Q: The target is the plasmid pRiA4b ORF-3 family protein from an ANME-2 cluster archaeon: MEDEKVYMFKAALKHRKKSWFHIEIMGNQTLGDFDYIMREAFNHDIWDHLSEFFSGRAWKSKGYGEIDPDGGGSGSKKLIYQLALSEGDKLEYVYDFGDDIQHVITLESIAEPENEVEYPRIISRNKTR

The starting minibinder is: SFRDRLGQMPAATLKRFLKSLARNGETEKAIIVLNYLFATGKITEEEYREFRSYIEFHAALHQ

Predicted complex (target, then binder):
Amino acid sequence: MEDEKVYMFKAALKHRKKSWFHIEIMGNQTLGDFDYIMREAFNHDIWDHLSEFFSGRAWKSKGYGEIDPDGGGSGSKKLIYQLALSEGDKLEYVYDFGDDIQHVITLESIAEPENEVEYPRIISRNKTR
Amino acid sequence: SFRDRLGQMPAATLKRFLKSLARNGETEKAIIVLNYLFATGKITEEEYREFRSYIEFHAALHQ
């Protein structure tokens, strides 16, 4: 049931929150899939640098494991629905462990998927660039 | 800080981080991570030599 739902997140740069996107991803998709669309949305390098999602504040709360686009990181295969998130819950995401680019991600809704729509997808943004 | 974040990473994560830094030309940071792994007992002398060679190889690629 939850694995077949669509999770809509608002994702923003932690230190420039006007730079935000709405991202939809299914519960049966992975944090690796979420990482890819995050990199696409924020124009990060999709082929390099480590990233990680945290259950709360970056580097202070439990991390779900590193994601390496060139190989298997320990966090890449974790499923969205298995994070057991509720609407309003916040995660933090770090792109590039060297530069420590931090993002805040808020789960805004859980809904039924739309027919013939591919997920994950970017569905809106605050800024054009 | 950079060094404080190293204490938050498991050894396996640090090894991946070291390699990512080296591939990206962050040679000095890669060496810092390597020395942290060794000083904290997370790798052997043989592993140290292997990672050192990896860093040197990638440093040469960025010249």
């Amino acid at each position: 049931m939850e694995d077949e739902k669509v999770y809509m997140f608002k994702a923003a740069l932690k230190h420039r929150k006007k730079s935000w996107f709405h991202i939809e991803i299914m519960g049966n998709q992975t944090l690796g899939d979420f990482d890819y669309i995050m990199r696409e949305a924020f124009n990060h390098d999709i082929w390099d640098h480590l990233s990680e999602f945290f259950s709360g504040r970056a580097w202070k709360s439990k991390g779900y494991g590193e994601i390496d686009p060139d190989g298997g990181g320990s966090g890449s295969k974790k499923l969205i629905y298995q994070l057991a998130l509720s609407e309003g819950d916040k995660l933090e995401y770090v792109y590039d462990f060297g530069d420590d680019i931090q993002h805040v991600i808020t789960l805004e809704s859980i809904a039924e998927p739309e027919n013939e729509v591919e997920y994950p997808r970017i569905i809106s943004r605050n800024k054009t660039r | 800080s950079f060094r404080d974040r190293l204490g938050q990473m498991p050894a396996a994560t640090l090894k991946r981080f070291l390699k990512s830094l080296a591939r990206n030309g962050e040679t000095e940071k890669a060496i810092i991570v390597l020395n942290y792994l060794f000083a904290t007992g997370k790798i052997t002398e043989e592993e140290y030599r292997e990672f050192r060679s990896y860093i040197e190889f990638h440093a040469a690629l960025h010249q």

A: The structures and binding outcomes here are all predictions, with no measurements behind them.

Q: What happens on changing the binder's Arg5 to Val?

A: Arg5, in helix 1, lies against target Trp59, forms a salt bridge with Asp100 and hydrogen-bonds to the Phe97 backbone. The replacement is expected to hurt. No reliable binding pose emerges, probably because valine lacks arginine's reach and polar tip.

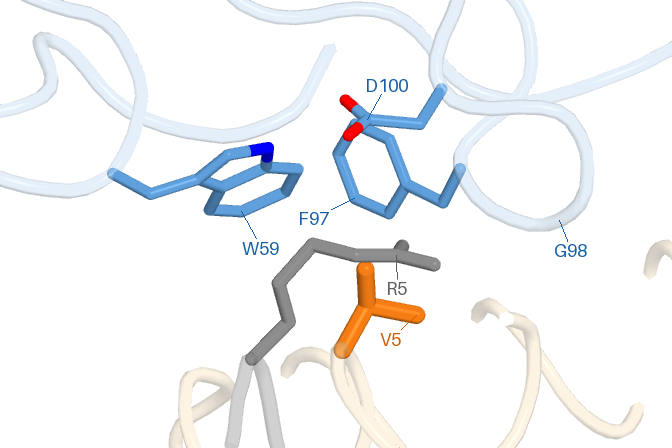
Arg5 to Val near target Trp59, Phe97 and Asp100, with the old side chain gray, the new one orange and target residues blue. Here and below, any dashes link polar atoms that lie close in one sampled model; some don't hold up in repeat predictions, and the text doesn't count them.

Q: And Arg16 to Phe?

A: From helix 2, Arg16 pairs with target Glu66 and Asp68 and hydrogen-bonds to the Gly72 backbone. This too is expected to hurt, leaving the binder's placement uncertain. An uncharged ring presumably suits this acidic loop poorly.

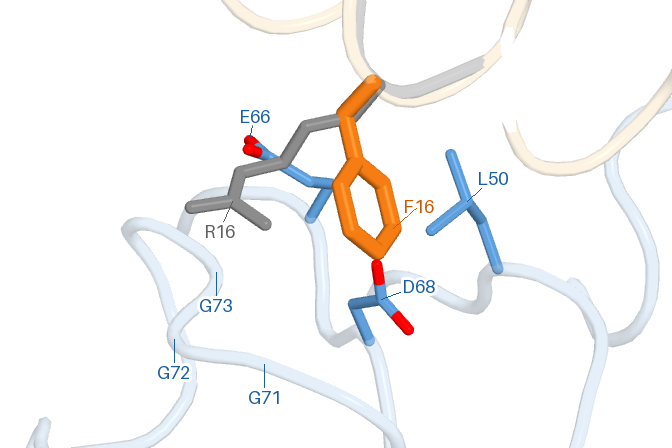
Arg16 to Phe, overlaid on the earlier pose, near target Glu66, Asp68 and Gly72.

Q: What about Arg5 to Gln?

A: Giving up the arginine that meets target Trp59, Phe97 and Asp100 is again expected to hurt. The mutant has no dependable pose. Glutamine can donate hydrogen bonds, so polarity alone seems insufficient.

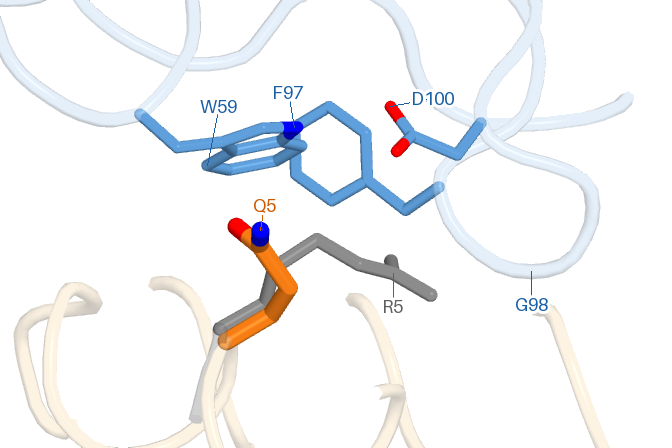
Arg5 to Gln, overlaid on the earlier pose, near target Trp59, Phe97 and Asp100.

Q: How does Gln8 to Gly fare?

A: Gln8, in helix 1, only grazes target Trp59. The replacement is expected to help, and this mutant becomes the best design so far. Gly8 makes no lasting contact, but binder Ser20 gains a hydrogen bond to target Asp48, perhaps through a small shift in seating.

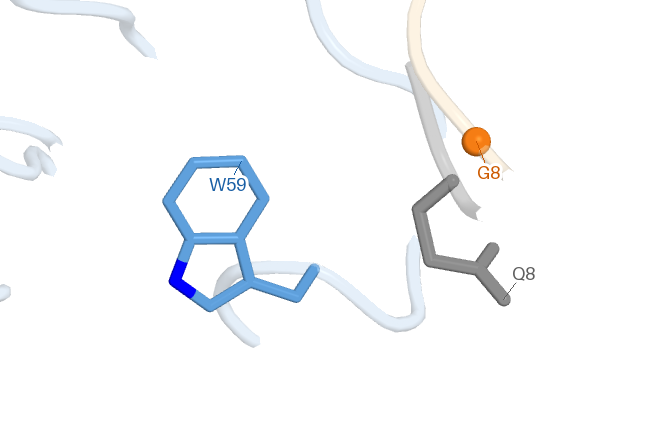
Gln8 to Gly beside target Trp59.

Q: With Gly8 kept, what about Arg5 to Ala, Arg16 to Lys and Glu26 to Gln together?

A: Arg5 meets target Trp59, Phe97 and Asp100, while Arg16 now pairs with target Asp68 and Asp70. Glu26, in a binder loop, sits near the like-charged target Asp99. The combination is expected to hurt badly, and no clear pose remains. Lost arginine contacts may outweigh any relief from repulsion, though the effects cannot be separated.

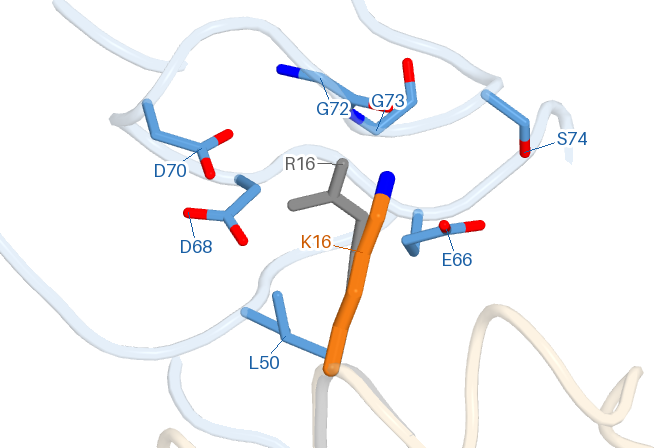
Arg16 to Lys, overlaid on the earlier pose, near target Glu66, Asp68 and Asp70.

Q: What does Ser53 to Ala do?

A: Ser53, in helix 4, has no consistent contact with the target. Its replacement is nevertheless expected to hurt, and the pose becomes uncertain. The contacts do not explain why.

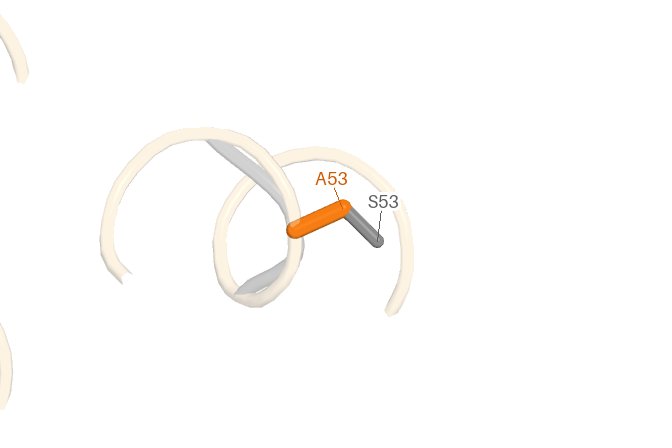
Ser53 to Ala, overlaid on the earlier pose, with no target residue nearby.

Q: And Phe17 to Leu?

A: Phe17, in helix 2, rests on target Phe97 and Gly98. Leucine is expected to hurt greatly here. The binder finds no convincing placement, possibly because the smaller side chain packs less well among these particular neighbours.

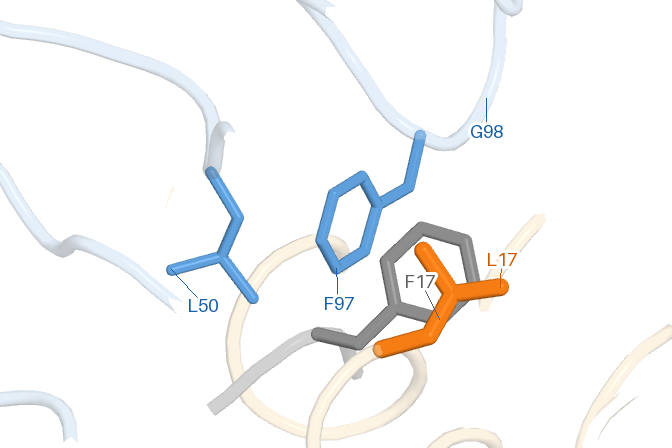
Phe17 to Leu near target Leu50, Phe97 and Gly98.

Q: What comes of Pro10 to Asp?

A: Pro10 sits in the loop before helix 2 without holding the target. This mutant is expected to hurt binding severely, and its pose is unresolved. Contacts offer no explanation, though aspartate might loosen the loop or add unwelcome charge near an acidic surface.

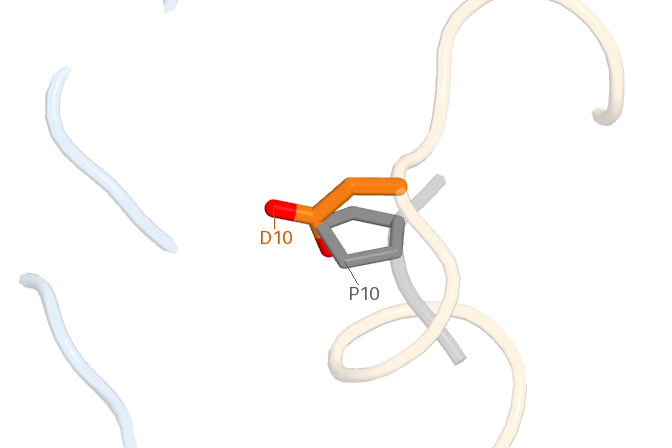
Pro10 to Asp, with no target residue nearby.

Q: How about Asn24 to Thr?

A: Asn24, in helix 2, hydrogen-bonds to target Asp48 and His49. The replacement is expected to make little difference and is not kept. Threonine nestles against both residues, while binder Ser20 moves its hydrogen bond from target Asp48 to the His49 backbone, apparently an even trade.

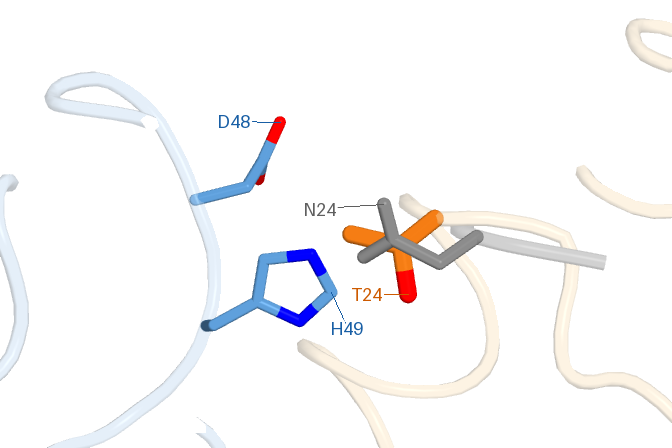
Asn24 to Thr beside target Asp48 and His49.

Q: And Thr13 to Ile?

A: Thr13, in helix 2, touches target Glu66 and hydrogen-bonds to it. Isoleucine is expected to hurt a great deal, with no trustworthy pose. Both side chains are branched, so the missing hydroxyl or extra bulk is the likely cause.

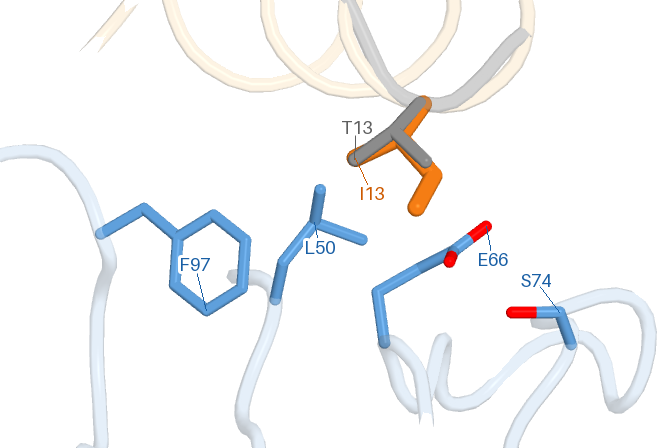
Thr13 to Ile, overlaid on the earlier pose, near target Leu50, Glu66 and Phe97.

Q: What if Phe17 to Tyr, Leu21 to Ala and Lys29 to His are combined?

A: All three positions meet target Gly98: Phe17 covers it and neighbouring Phe97, Leu21 brushes it, and Lys29, in helix 3, hydrogen-bonds to its backbone. Together the replacements are expected to hurt sharply. The docking becomes unclear, perhaps because this patch is disturbed, but no single replacement can be blamed.

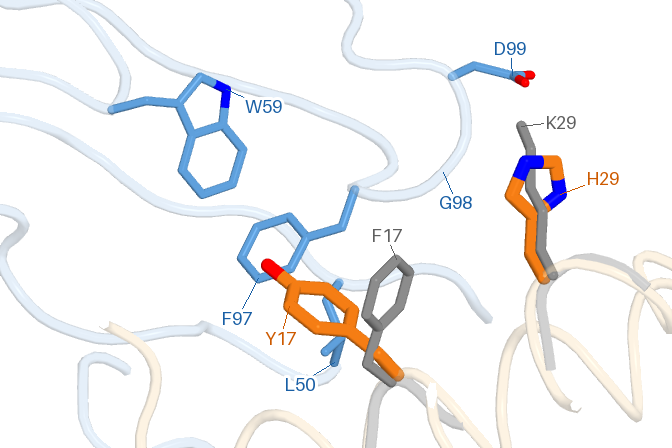
Phe17 to Tyr and Lys29 to His, overlaid on the earlier pose, near target Phe97, Gly98 and Asp99.

Q: What about Asp4 to Arg, Arg23 to Glu and Asn24 to Arg?

A: Asp4, in helix 1, has no regular target partner. In helix 2, Arg23 forms a salt bridge with target Asp48, and Asn24 bonds to target Asp48 and His49. This set is expected to hurt badly and yields no reliable pose. Glu23 may repel that aspartate and Arg24 may crowd it, though neither effect is isolated.

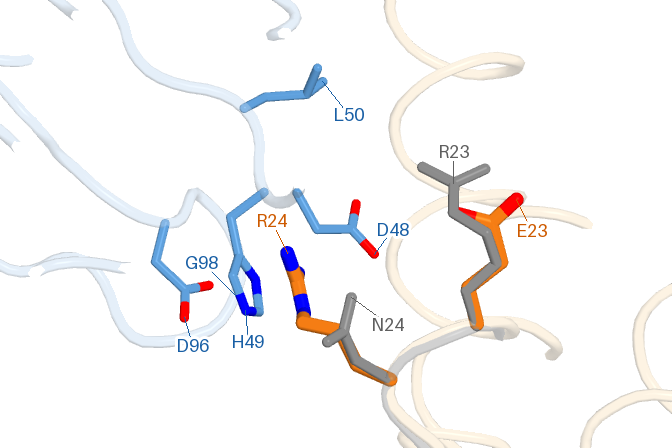
Asn24 to Arg and Arg23 to Glu, overlaid on the earlier pose, near target Asp48 and His49.

Q: And Asn24 to Glu alone?

A: Exchanging the amide that bonds to target Asp48 and His49 for an acid is expected to hurt severely. The binder's position is left in doubt, plausibly because the new negative charge faces that aspartate.

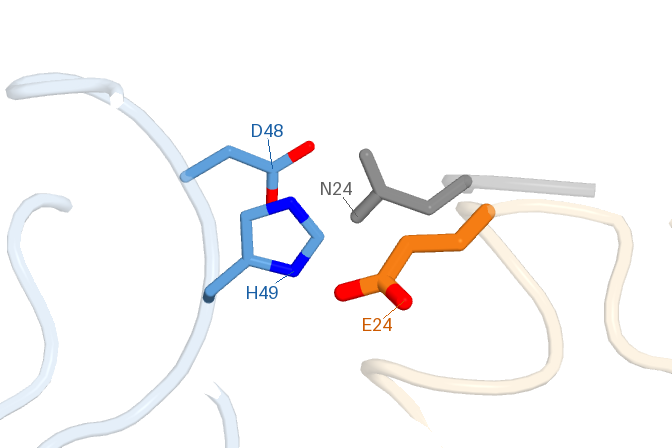
Asn24 to Glu beside target Asp48 and His49.

Q: How do Gly8 to Met, Phe17 to Leu and Asn24 to Thr fare together?

A: Gly8 has no stable contact, Phe17 rests on target Phe97 and Gly98, and Asn24 bonds to target Asp48 and His49. The trio is expected to help, and all three enter the best design so far.

Met8 now lies against target Trp59, Leu17 against target Leu50 and Phe97, and Thr24 against target Asp48 and His49. Binder Phe2, Arg16 and Ser20 add contacts with target Gly98, Asp68 and the His49 backbone, respectively. Since Leu17 alone is strongly unfavorable, its effect seems to depend on its companions. Methionine's added packing might let the binder settle differently, but that remains an inference.

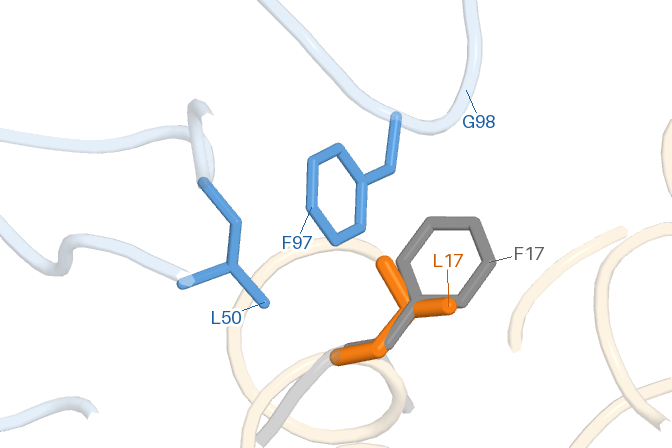
Phe17 to Leu within the triple mutant, near target Leu50, Phe97 and Gly98.

Q: What does Glu26 to Arg do?

A: In its loop, Glu26 now sits close to the negative charges of target Asp96 and Asp99. Reversing its charge is expected to help greatly, making this the best design so far. Arg26 forms salt bridges with both aspartates and hydrogen-bonds to target His49, so repulsion has probably become attraction.

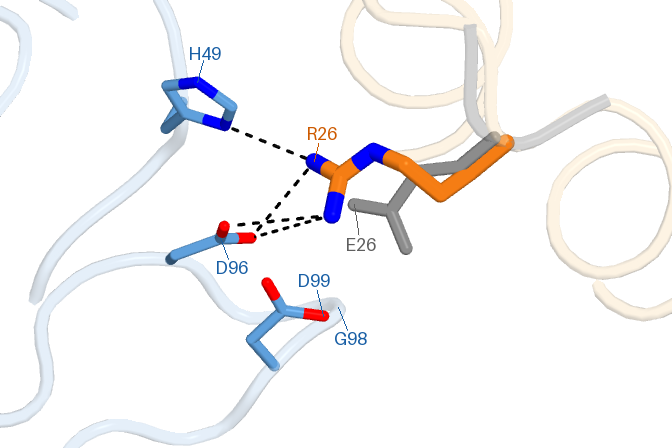
Glu26 to Arg near target His49, Asp96 and Asp99.

Q: And Arg5 to Lys?

A: Arg5 still lies along target Trp59 and Asp100 and bonds to the Phe97 backbone. Despite keeping the charge, lysine is expected to hurt a great deal. It touches target Trp59 and pairs with Asp100, but the backbone hydrogen bond is gone. Alongside valine and glutamine, this suggests that arginine's guanidinium group itself matters.

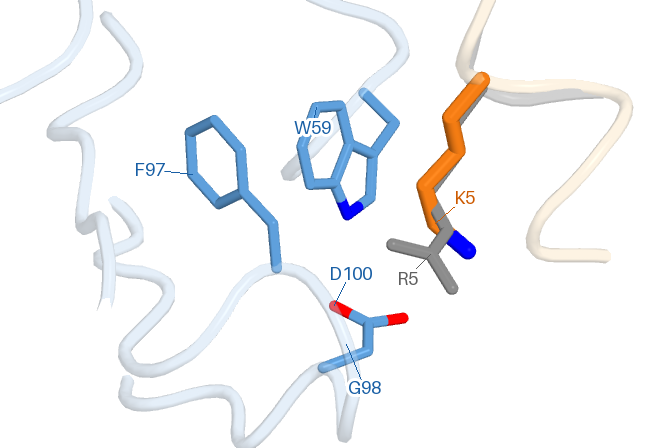
Arg5 to Lys near target Trp59, Phe97 and Asp100.

Q: Which design is best overall?

A: It carries Gln8 to Met, Phe17 to Leu, Asn24 to Thr and Glu26 to Arg. It is predicted to bind far better than the start, with a confidently modelled interface: SFRDRLGMMPAATLKRLLKSLARTGRTEKAIIVLNYLFATGKITEEEYREFRSYIEFHAALHQ

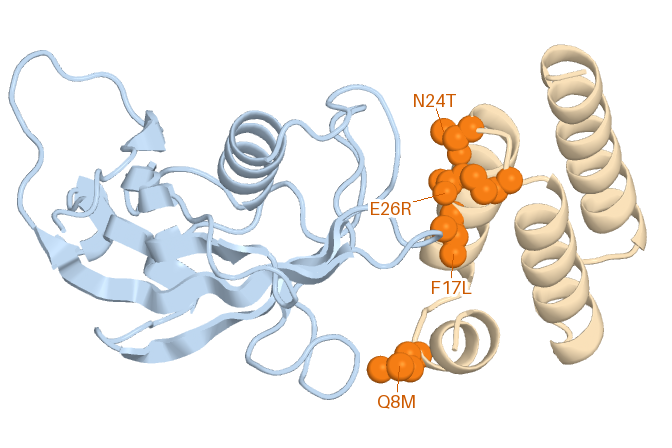
The final complex, with the target pale blue, the binder pale orange and side chains that differ from the start as orange spheres.

Q: What does this target want from a binder?

A: The predictions favor positive side chains facing its acidic loops: binder Arg16 at target Asp68 and Asp70, Arg23 at target Asp48, and Arg26 at target Asp96 and Asp99. At binder position 5 they favor arginine specifically, reaching the target's Phe97 backbone.

They also favor hydrophobic packing by binder Met8, Met9 and Leu17 across target Trp59, Phe97 and Leu50, although Leu17 is supported only alongside Met8 and Thr24. Small polar residues complete the interface: Thr13 at target Glu66, and Ser20 plus threonine or asparagine at position 24 by target Asp48 and His49.

The predictions argue against acids at binder positions 10, 24 and 26, against hydrophobic replacements for Arg5, Thr13 or Arg16, and against assuming that lysine can stand in for arginine.